Fitting a minibinder to a redoxin domain

How do you grip a protein surface where oily and charged groups sit side by side? The target, a redoxin domain-containing protein from an Anaerolineae bacterium, presents a helix bearing tryptophan and leucine next to glutamate and arginine. A binder must displace water there without stranding polar groups.

The target sequence: MAQELAVKWHTFAAPEAEVEAPDFCLTSSTGDTICDRVYRGRAAQVLVFASGDTLAEWTPLLAALSEHAEGFVRQGAVVLALLPAAPEPIRSVGRDLAYHFPILADPGAQVRREYERLLAGDTGTSHLVFVLSAQGTPYAAAINANPADPALYDQVAEWLRLVAVQCPV

The starting 70-residue minibinder: GREMRARAERLAETMGPKDRRTFKLFLAFLEQMADEGKPVSEQVKEHILERSRGNSDMRDFLAEMIREMN

Structure prediction before any mutation:
């Protein structure tokens, strides 16, 4: 249990032909349809796949993320939070949290499972965070990400600095 | 500093175009981290050194630069 919950960073090789992460269109907590491809070519992407089944389980992650999201935006990124739920349950997520970044329904965790295929067997049971270039190329993923650990956000910021140098928009 | 940058420029002149581009991109990243006073994490260090495996002069220089920054 403790070893399965320890954070692990998966880093992606950047071969000559870059692999693009799966795209998606999902319903947000405000009822809008958000497609990640609108950000391709415009902004790096920080995708946060929450674990858990209830608002009470998601709230610590979303609150912590809201404290850090503005910094990532200043680094040229967008933040998208994906909750493993149908659209109706996530409508109760507070507007104050959705103001900082889109909060999206990922029913059955389908998009999360597509992203996990990129991890070559490095998987976990808790929160998952991806850092993508503006072109949608995965650079790194935090498996079993701990939202209470400030090192998570420092590490994301470091990856975004590298993305910005290698893939300027 | 200035001596390290001069060494980097001389070293870059010895590289083929692909290696030189990769080297200059990693140097720009490291200079930005140094200007901000930030260390390089183990995860990013491993990425940089893995990407530099094919050119030992590049790898050794970048490893030295990271050690001096951290």
């Amino acid at each position: 249990m403790a070893q399965e919950l320890a954070v692990k960073w998966h880093t992606f090789a950047a071969p000559e032909a870059e692999v693009e992460a799966p795209d998606f269109c999902l319903t947000s907590s405000t009822g809008d349809t958000i497609c990640d491809r609108v950000y391709r070519g415009r902004a790096a992407q920080v995708l946060v796949f929450a674990s858990g089944d209830t608002l009470a389980e998601w709230t610590p992650l979303l609150a912590a993320l809201s404290e850090h999201a503005e910094g990532f935006v200043r680094q040229g990124a967008v933040v998208l939070a994906l909750l493993p739920a149908a659209p109706e349950p996530i409508r109760s997520v507070g507007r104050d949290l959705a103001y900082h970044f889109p909060i999206l329904a990922d029913p059955g965790a389908q998009v999360r499972r597509e992203y996990e295929r990129l991890l070559a067997g490095d998987t976990g049971t808790s929160h998952l965070v991806f850092v993508l270039s503006a072109q949608g190329t995965p650079y790194a993923a935090a498996i079993n990400a701990n939202p209470a650990d400030p090192a998570l956000y420092d590490q994301v910021a470091e990856w975004l600095r590298l993305v910005a140098v290698q893939c300027p928009v | 500093g200035r001596e390290m940058r001069a060494r980097a420029e001389r070293l870059a002149e010895t590289m083929g175009p692909k290696d030189r581009r990769t080297f200059k991109l990693f140097l720009a990243f490291l200079e930005q981290m140094a200007d901000e006073g930030k260390p390089v994490s183990e995860q990013v260090k491993e990425h940089i050194l893995e990407r530099s495996r094919g050119n030992s002069d590049m790898r050794d220089f970048l490893a030295e630069m990271i050690r001096e920054m951290n």

All structures and outcomes here are computed, so the verdicts reflect predictions rather than measured affinities.

The binder meets the target with helix 2, helix 3 and the loop between them. Each candidate makes substitutions in the baseline, the best binder design so far, and is compared with it. Substitutions carry forward only when a candidate becomes the baseline.

What do Ser41Lys and Gln43Met do? In the binder's loop, Ser41 hydrogen bonds to target Gln155 and Glu158, while Gln43 on helix 3 rests against target Trp9 and Gln155.

Result: The candidate is a far poorer predicted binder, with no reliable placement on the target. Losing serine's short-range hydrogen bonds may matter, but either substitution could be responsible.

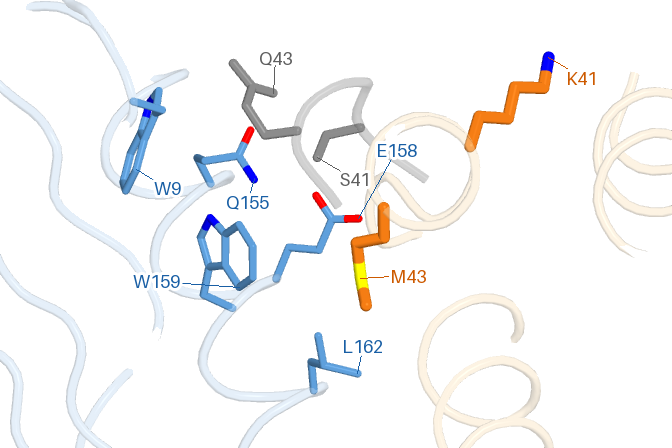
Ser41Lys and Gln43Met are overlaid on the earlier pose near target Trp9, Gln155 and Glu158, with old side chains gray, new ones orange and target residues blue. Here and below, any dashes link polar atoms that lie close in one sampled model; some don't hold up in repeat predictions, and the text doesn't count them.

How about Leu25Phe with Lys38Glu? Leu25 on helix 2 grazes target Val165, and Lys38 in the loop lies against target Arg161, another positive charge.

Result: This is a poorer predicted binder. Reversing the charge looks attractive on paper, but the pose is too uncertain for contacts to explain the decline.

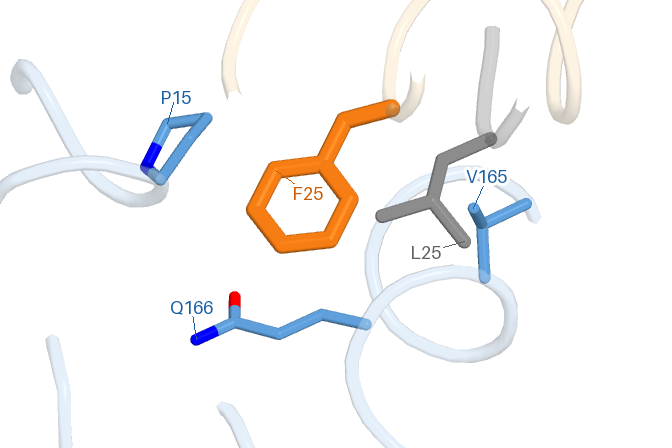
Leu25Phe is shown with target Pro15, Val165 and Gln166.

What happens with His47Tyr and Arg51Ala, both on helix 3? His47 leans on target Trp159, and Arg51 only brushes target Ala14 and Gln166.

Result: A far better predicted binder emerges and becomes the baseline. Tyr47 keeps target Trp159, adds Thr11, Ala14, Tyr139 and Leu162, and hydrogen bonds to Gln166. Binder Gln43 also reaches target Trp159. Ala51 hardly meets the target, so the larger ring filling a partly hydrophobic hollow is the likelier explanation, although the substitutions are not separated.

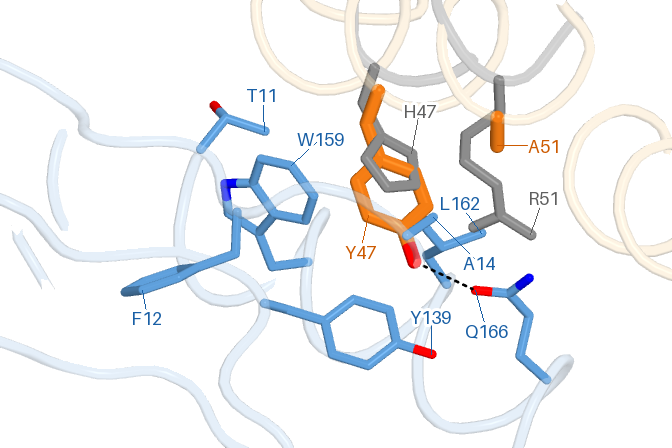
His47Tyr and Arg51Ala appear with target Thr11, Ala14, Tyr139, Trp159, Leu162 and Gln166.

What follows from Phe29Trp and Tyr47Ile? Phe29 on helix 2 covers target Arg161, Leu162 and Val165, while Tyr47 occupies the hollow around target Tyr139 and Trp159.

Result: The pair gives a much poorer predicted binder with no dependable pose. Isoleucine lacks tyrosine's reach and tryptophan may crowd the target helix, but their individual costs are unknown.

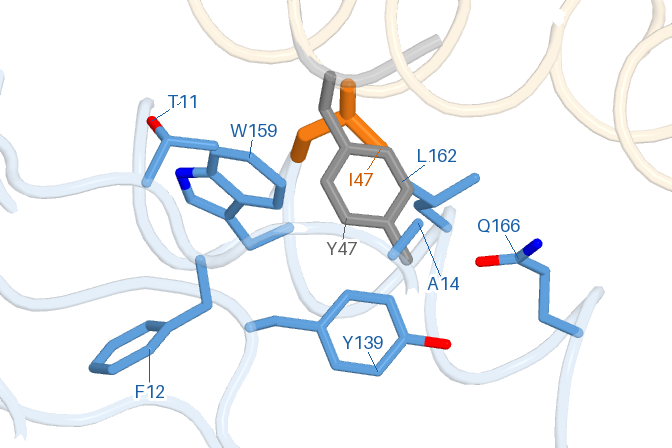
Tyr47Ile is superimposed on the earlier pose among target Tyr139, Trp159 and Leu162.

How does Ala51Pro fare? This helix 3 alanine makes only glancing contact with target Ala14.

Result: It is a poorer predicted binder. Pro51 has no consistent target contact, and binder Tyr47 loses its hydrogen bond to target Gln166. Proline cannot donate a backbone hydrogen bond, so it probably disturbs the helix carrying the tyrosine.

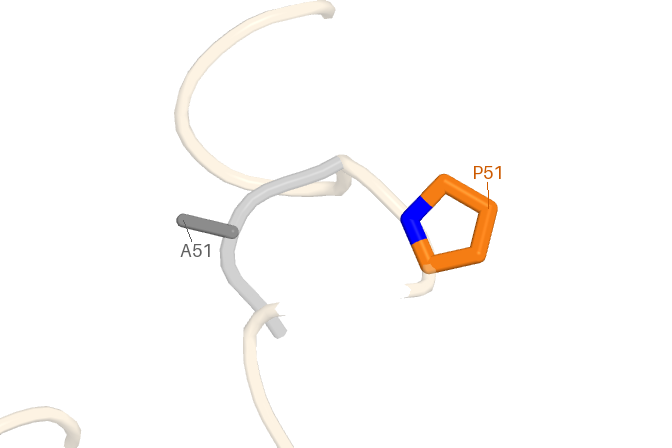
Ala51Pro is shown with the old binder laid over the new pose.

What about Met33Arg and Ala51Lys? Met33 on helix 2 lies against target Glu158, while Ala51 skims target Ala14.

Result: This candidate is a far better predicted binder and takes over as the baseline. Arg33 preserves the packing against target Glu158 and adds a salt bridge to it. Lys51 rests on target Ala13 and pairs with Glu18. Both put positive charges beside acids, so either or both may contribute.

Elsewhere, binder Gln32 meets target Arg161, and binder Tyr47 trades target Ala14 for Phe12 and Ala13. The gain comes despite lost hydrogen bonds from binder Ser41 and Tyr47 to target Gln155 and Gln166, respectively.

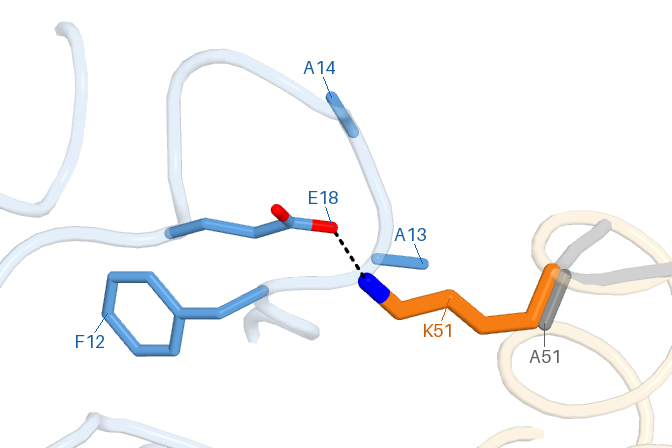
Ala51Lys is drawn beside target Phe12, Ala13, Ala14 and Glu18.

What does Leu25Asp change? The leucine on helix 2 now sits against target Val165 and Gln166.

Result: The design is a better predicted binder, and Asp25 joins the baseline. It touches the same residues, so contacts alone do not explain the gain. A small polar group may suit the edge of the interface better than an oily one.

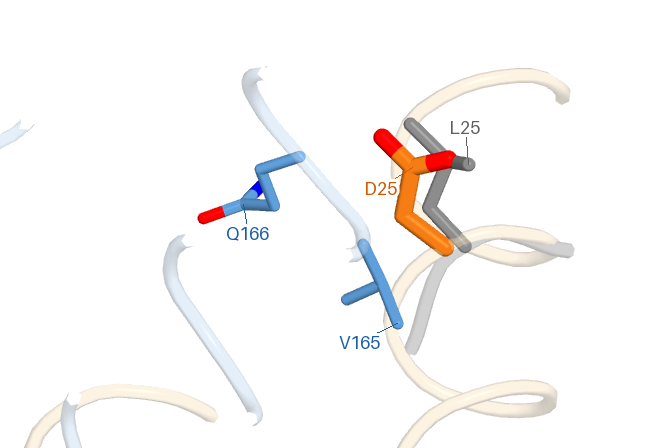
Leu25Asp appears next to target Val165 and Gln166.

How do Ser41Glu and Gln43Glu play out? Binder Ser41 hydrogen bonds to target Glu158 through both backbone and side chain, and binder Gln43 lies against target Trp9 and Trp159.

Result: They make a far poorer predicted binder whose position is unresolved. New negative charges near target Glu158 and the tryptophans plausibly bring repulsion and a cost for shedding water.

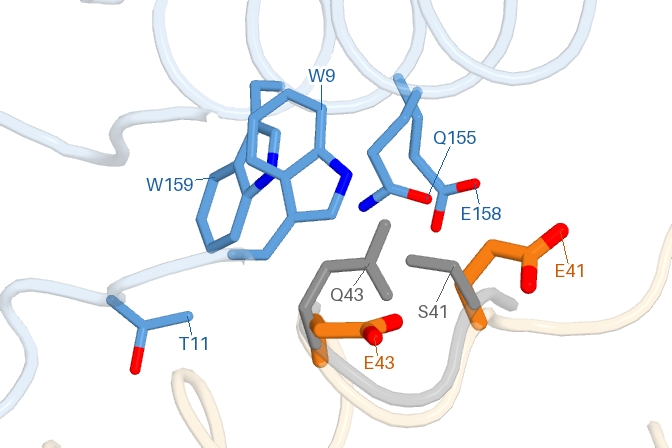
Ser41Glu and Gln43Glu are shown with target Trp9, Gln155, Glu158 and Trp159.

What comes of Gln32Glu and Glu46Phe? Gln32 on helix 2 lightly touches target Arg161 and Val165, and Glu46 on helix 3 just reaches target Thr11.

Result: The candidate is a comparable predicted binder, so the baseline stays. Phe46 settles on target Thr11. Glu32 forms a salt bridge with target Arg161 as binder Glu36 loses its own, which suggests an exchange of partners with little net benefit.

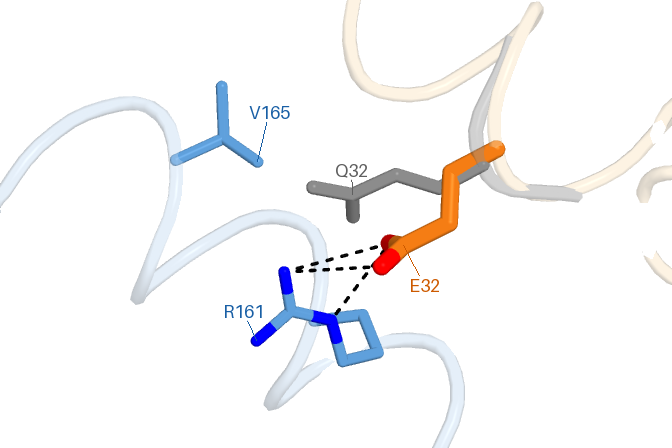
Gln32Glu is drawn with target Arg161 and Val165.

What does Ser41Arg do alone? The loop serine holds target Glu158 with its hydroxyl and its backbone.

Result: It yields a much poorer predicted binder. Arg41 keeps the backbone bond, lies along target Gln155 and Glu158, and gains a salt bridge to Asp154. The hydroxyl's bond is gone, however, and a long charged side chain apparently cannot replace that compact fit.

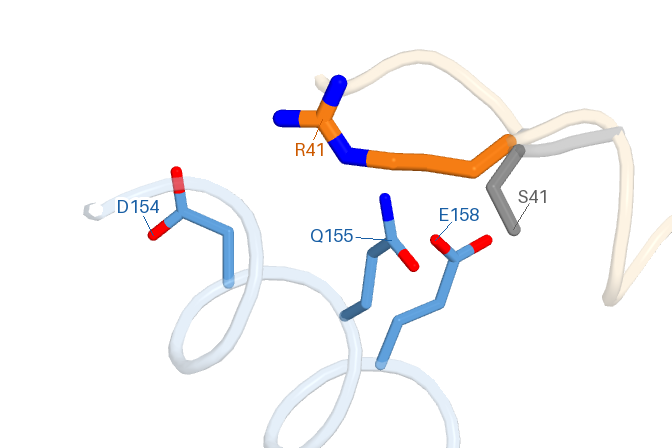
Ser41Arg appears with target Asp154, Gln155 and Glu158.

And Asp25Ile with Val40Lys? Binder Asp25 contacts target Val165 and Gln166, while Val40 in the loop grazes target Glu158.

Result: This is a far poorer predicted binder. The new residues keep those contacts, but the pose moves. Binder Phe29 and Arg33 stop packing against target Glu158, and binder Glu36 loses its salt bridge to target Arg161. The cost probably lies in that displacement, which either substitution could cause.

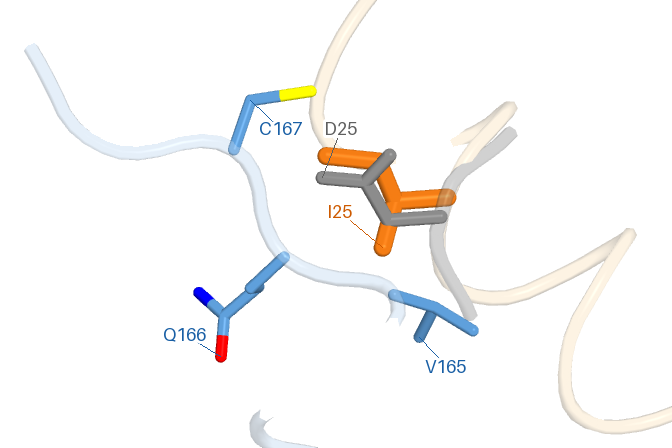
Asp25Ile is shown near target Val165, Gln166 and Cys167.

What is the effect of Phe29Leu and Glu50Trp? Binder Phe29 spans target Glu158, Arg161 and Leu162, and Glu50 on helix 3 rests on target Ala13.

Result: A much poorer predicted binder follows. Leu29 misses target Glu158, while Trp50 covers Ala13 and Ala14. Binder Lys51 loses its packing on target Ala13 and its bridge to Glu18, and binder Tyr47 leaves target Phe12. Binder Arg33 and Lys38 gain bridges to target Asp154, though Arg33 also nears the positive target Arg161. The losses on both helices seem to outweigh the additions.

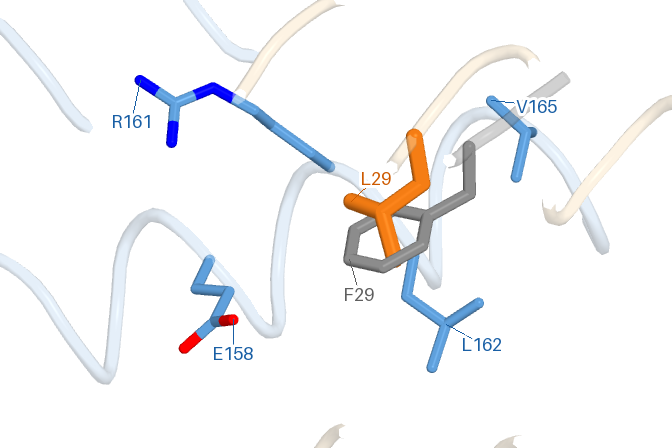
Phe29Leu is drawn against target Glu158, Arg161, Leu162 and Val165.

Where do Phe29Gly and Glu46Leu lead? Binder Phe29 lies across target Glu158, Arg161 and Leu162, whereas binder Glu46 scarcely meets target Thr11.

Result: The candidate is a far poorer predicted binder and cannot be placed with confidence. Glycine removes the ring and tends to loosen helices, making it the likelier, though unproven, cause.

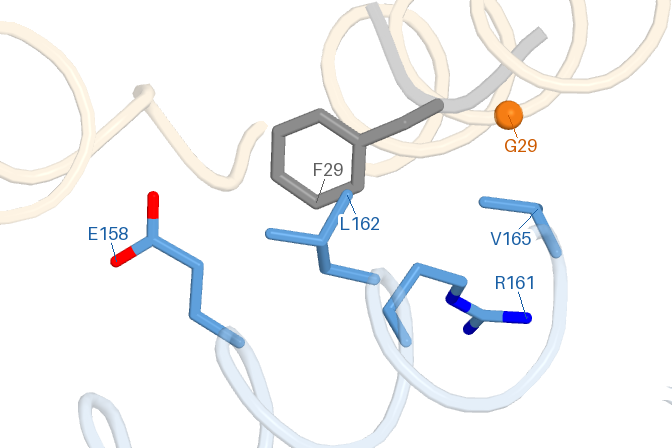
Phe29Gly is overlaid on the earlier pose beside target Glu158, Arg161 and Leu162.

How do Phe29Tyr and Glu50Ile compare with the baseline? The first adds a hydroxyl to the ring facing target Glu158, Arg161 and Leu162, and the second replaces the acid touching target Ala13.

Result: The design is a much poorer predicted binder. Tyr29 contacts target Arg161 and Val165, leaving Glu158 and Leu162, while Ile50 stays on Ala13. Binder Phe26 reaches target Cys167 and Pro168, but binder Arg33 approaches the like-charged target Arg161. Binder Asp25 loses target Gln166, and binder Lys51 loses a hydrogen bond to the backbone of target Ala13. The hydroxyl may push the ring from its seat, although Ile50 could also contribute.

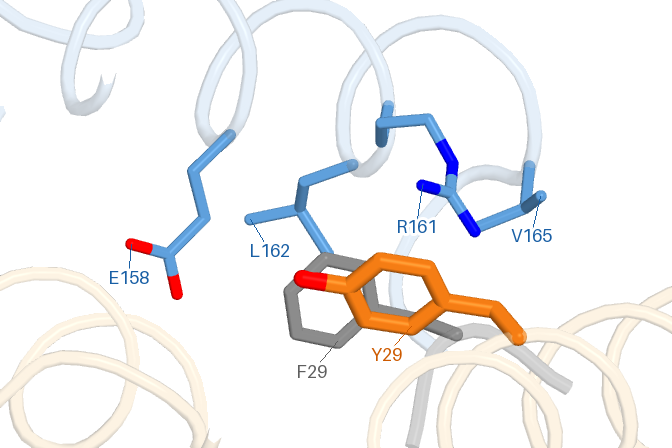
Phe29Tyr appears with target Glu158, Arg161, Leu162 and Val165.

What does Ala28Ile bring? This helix 2 alanine only brushes target Val165.

Result: It is about as good a predicted binder as the baseline and is not kept. Ile28 meets target Val165 more fully, but extra packing at this edge seems to count for little.

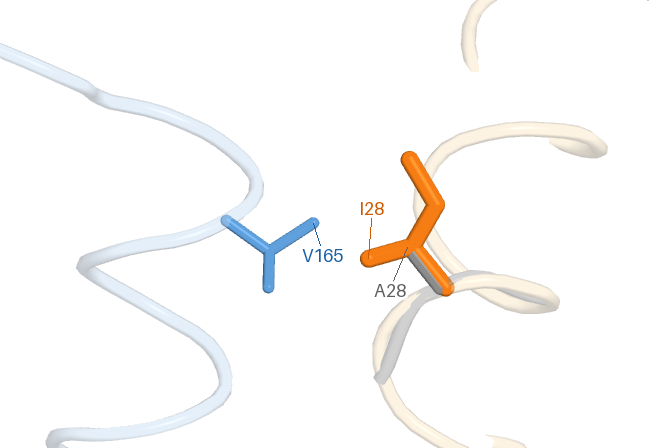
Ala28Ile is shown beside target Val165.

What happens with Gln43Ser? The glutamine on helix 3 rests against target Trp9 and Trp159.

Result: The substitution produces a far poorer predicted binder, without a trustworthy pose. Serine is probably too short to cover the tryptophans as glutamine does.

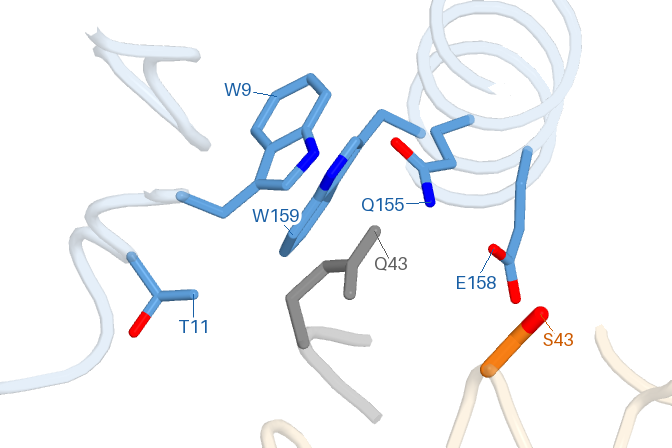
Gln43Ser is superimposed on the earlier pose near target Trp9, Gln155 and Trp159.

The best design overall carries Leu25Asp, Met33Arg, His47Tyr and Arg51Lys, the last reached by way of alanine. It is a far better predicted binder than the start, with a confidently modelled interface.

Its sequence: GREMRARAERLAETMGPKDRRTFKDFLAFLEQRADEGKPVSEQVKEYILEKSRGNSDMRDFLAEMIREMN

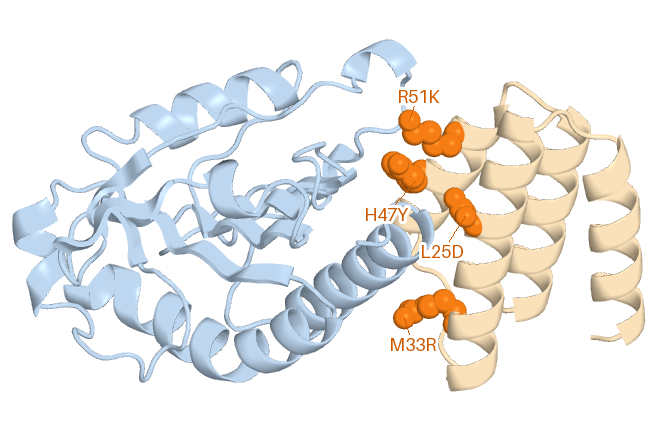
The final complex shows the target in pale blue and the binder in pale orange, with side chains that differ from the start as orange spheres.

The predictions favor an aromatic center: binder Tyr47 against target Tyr139, Trp159 and Leu162, and binder Phe29 across target Glu158, Arg161 and Leu162, with binder Phe26 and Val44 alongside. Every candidate replacing Phe29 fares much worse, though each carries a second substitution. Single substitutions make a more direct case for a small hydrogen-bonding Ser41 at target Glu158 and a longer, neutral Gln43 at target Trp9 and Trp159.

Around that center, the favored design matches charges, pairing binder Arg33, Glu36 and Lys51 with target Glu158, Arg161 and Glu18, respectively, and it prefers aspartate to leucine at binder position 25. In the binder, the predictions argue against long charged residues at 41, shortening 43, proline at 51 and disturbing the central rings. They offer little reward for extra hydrophobic bulk at the rim.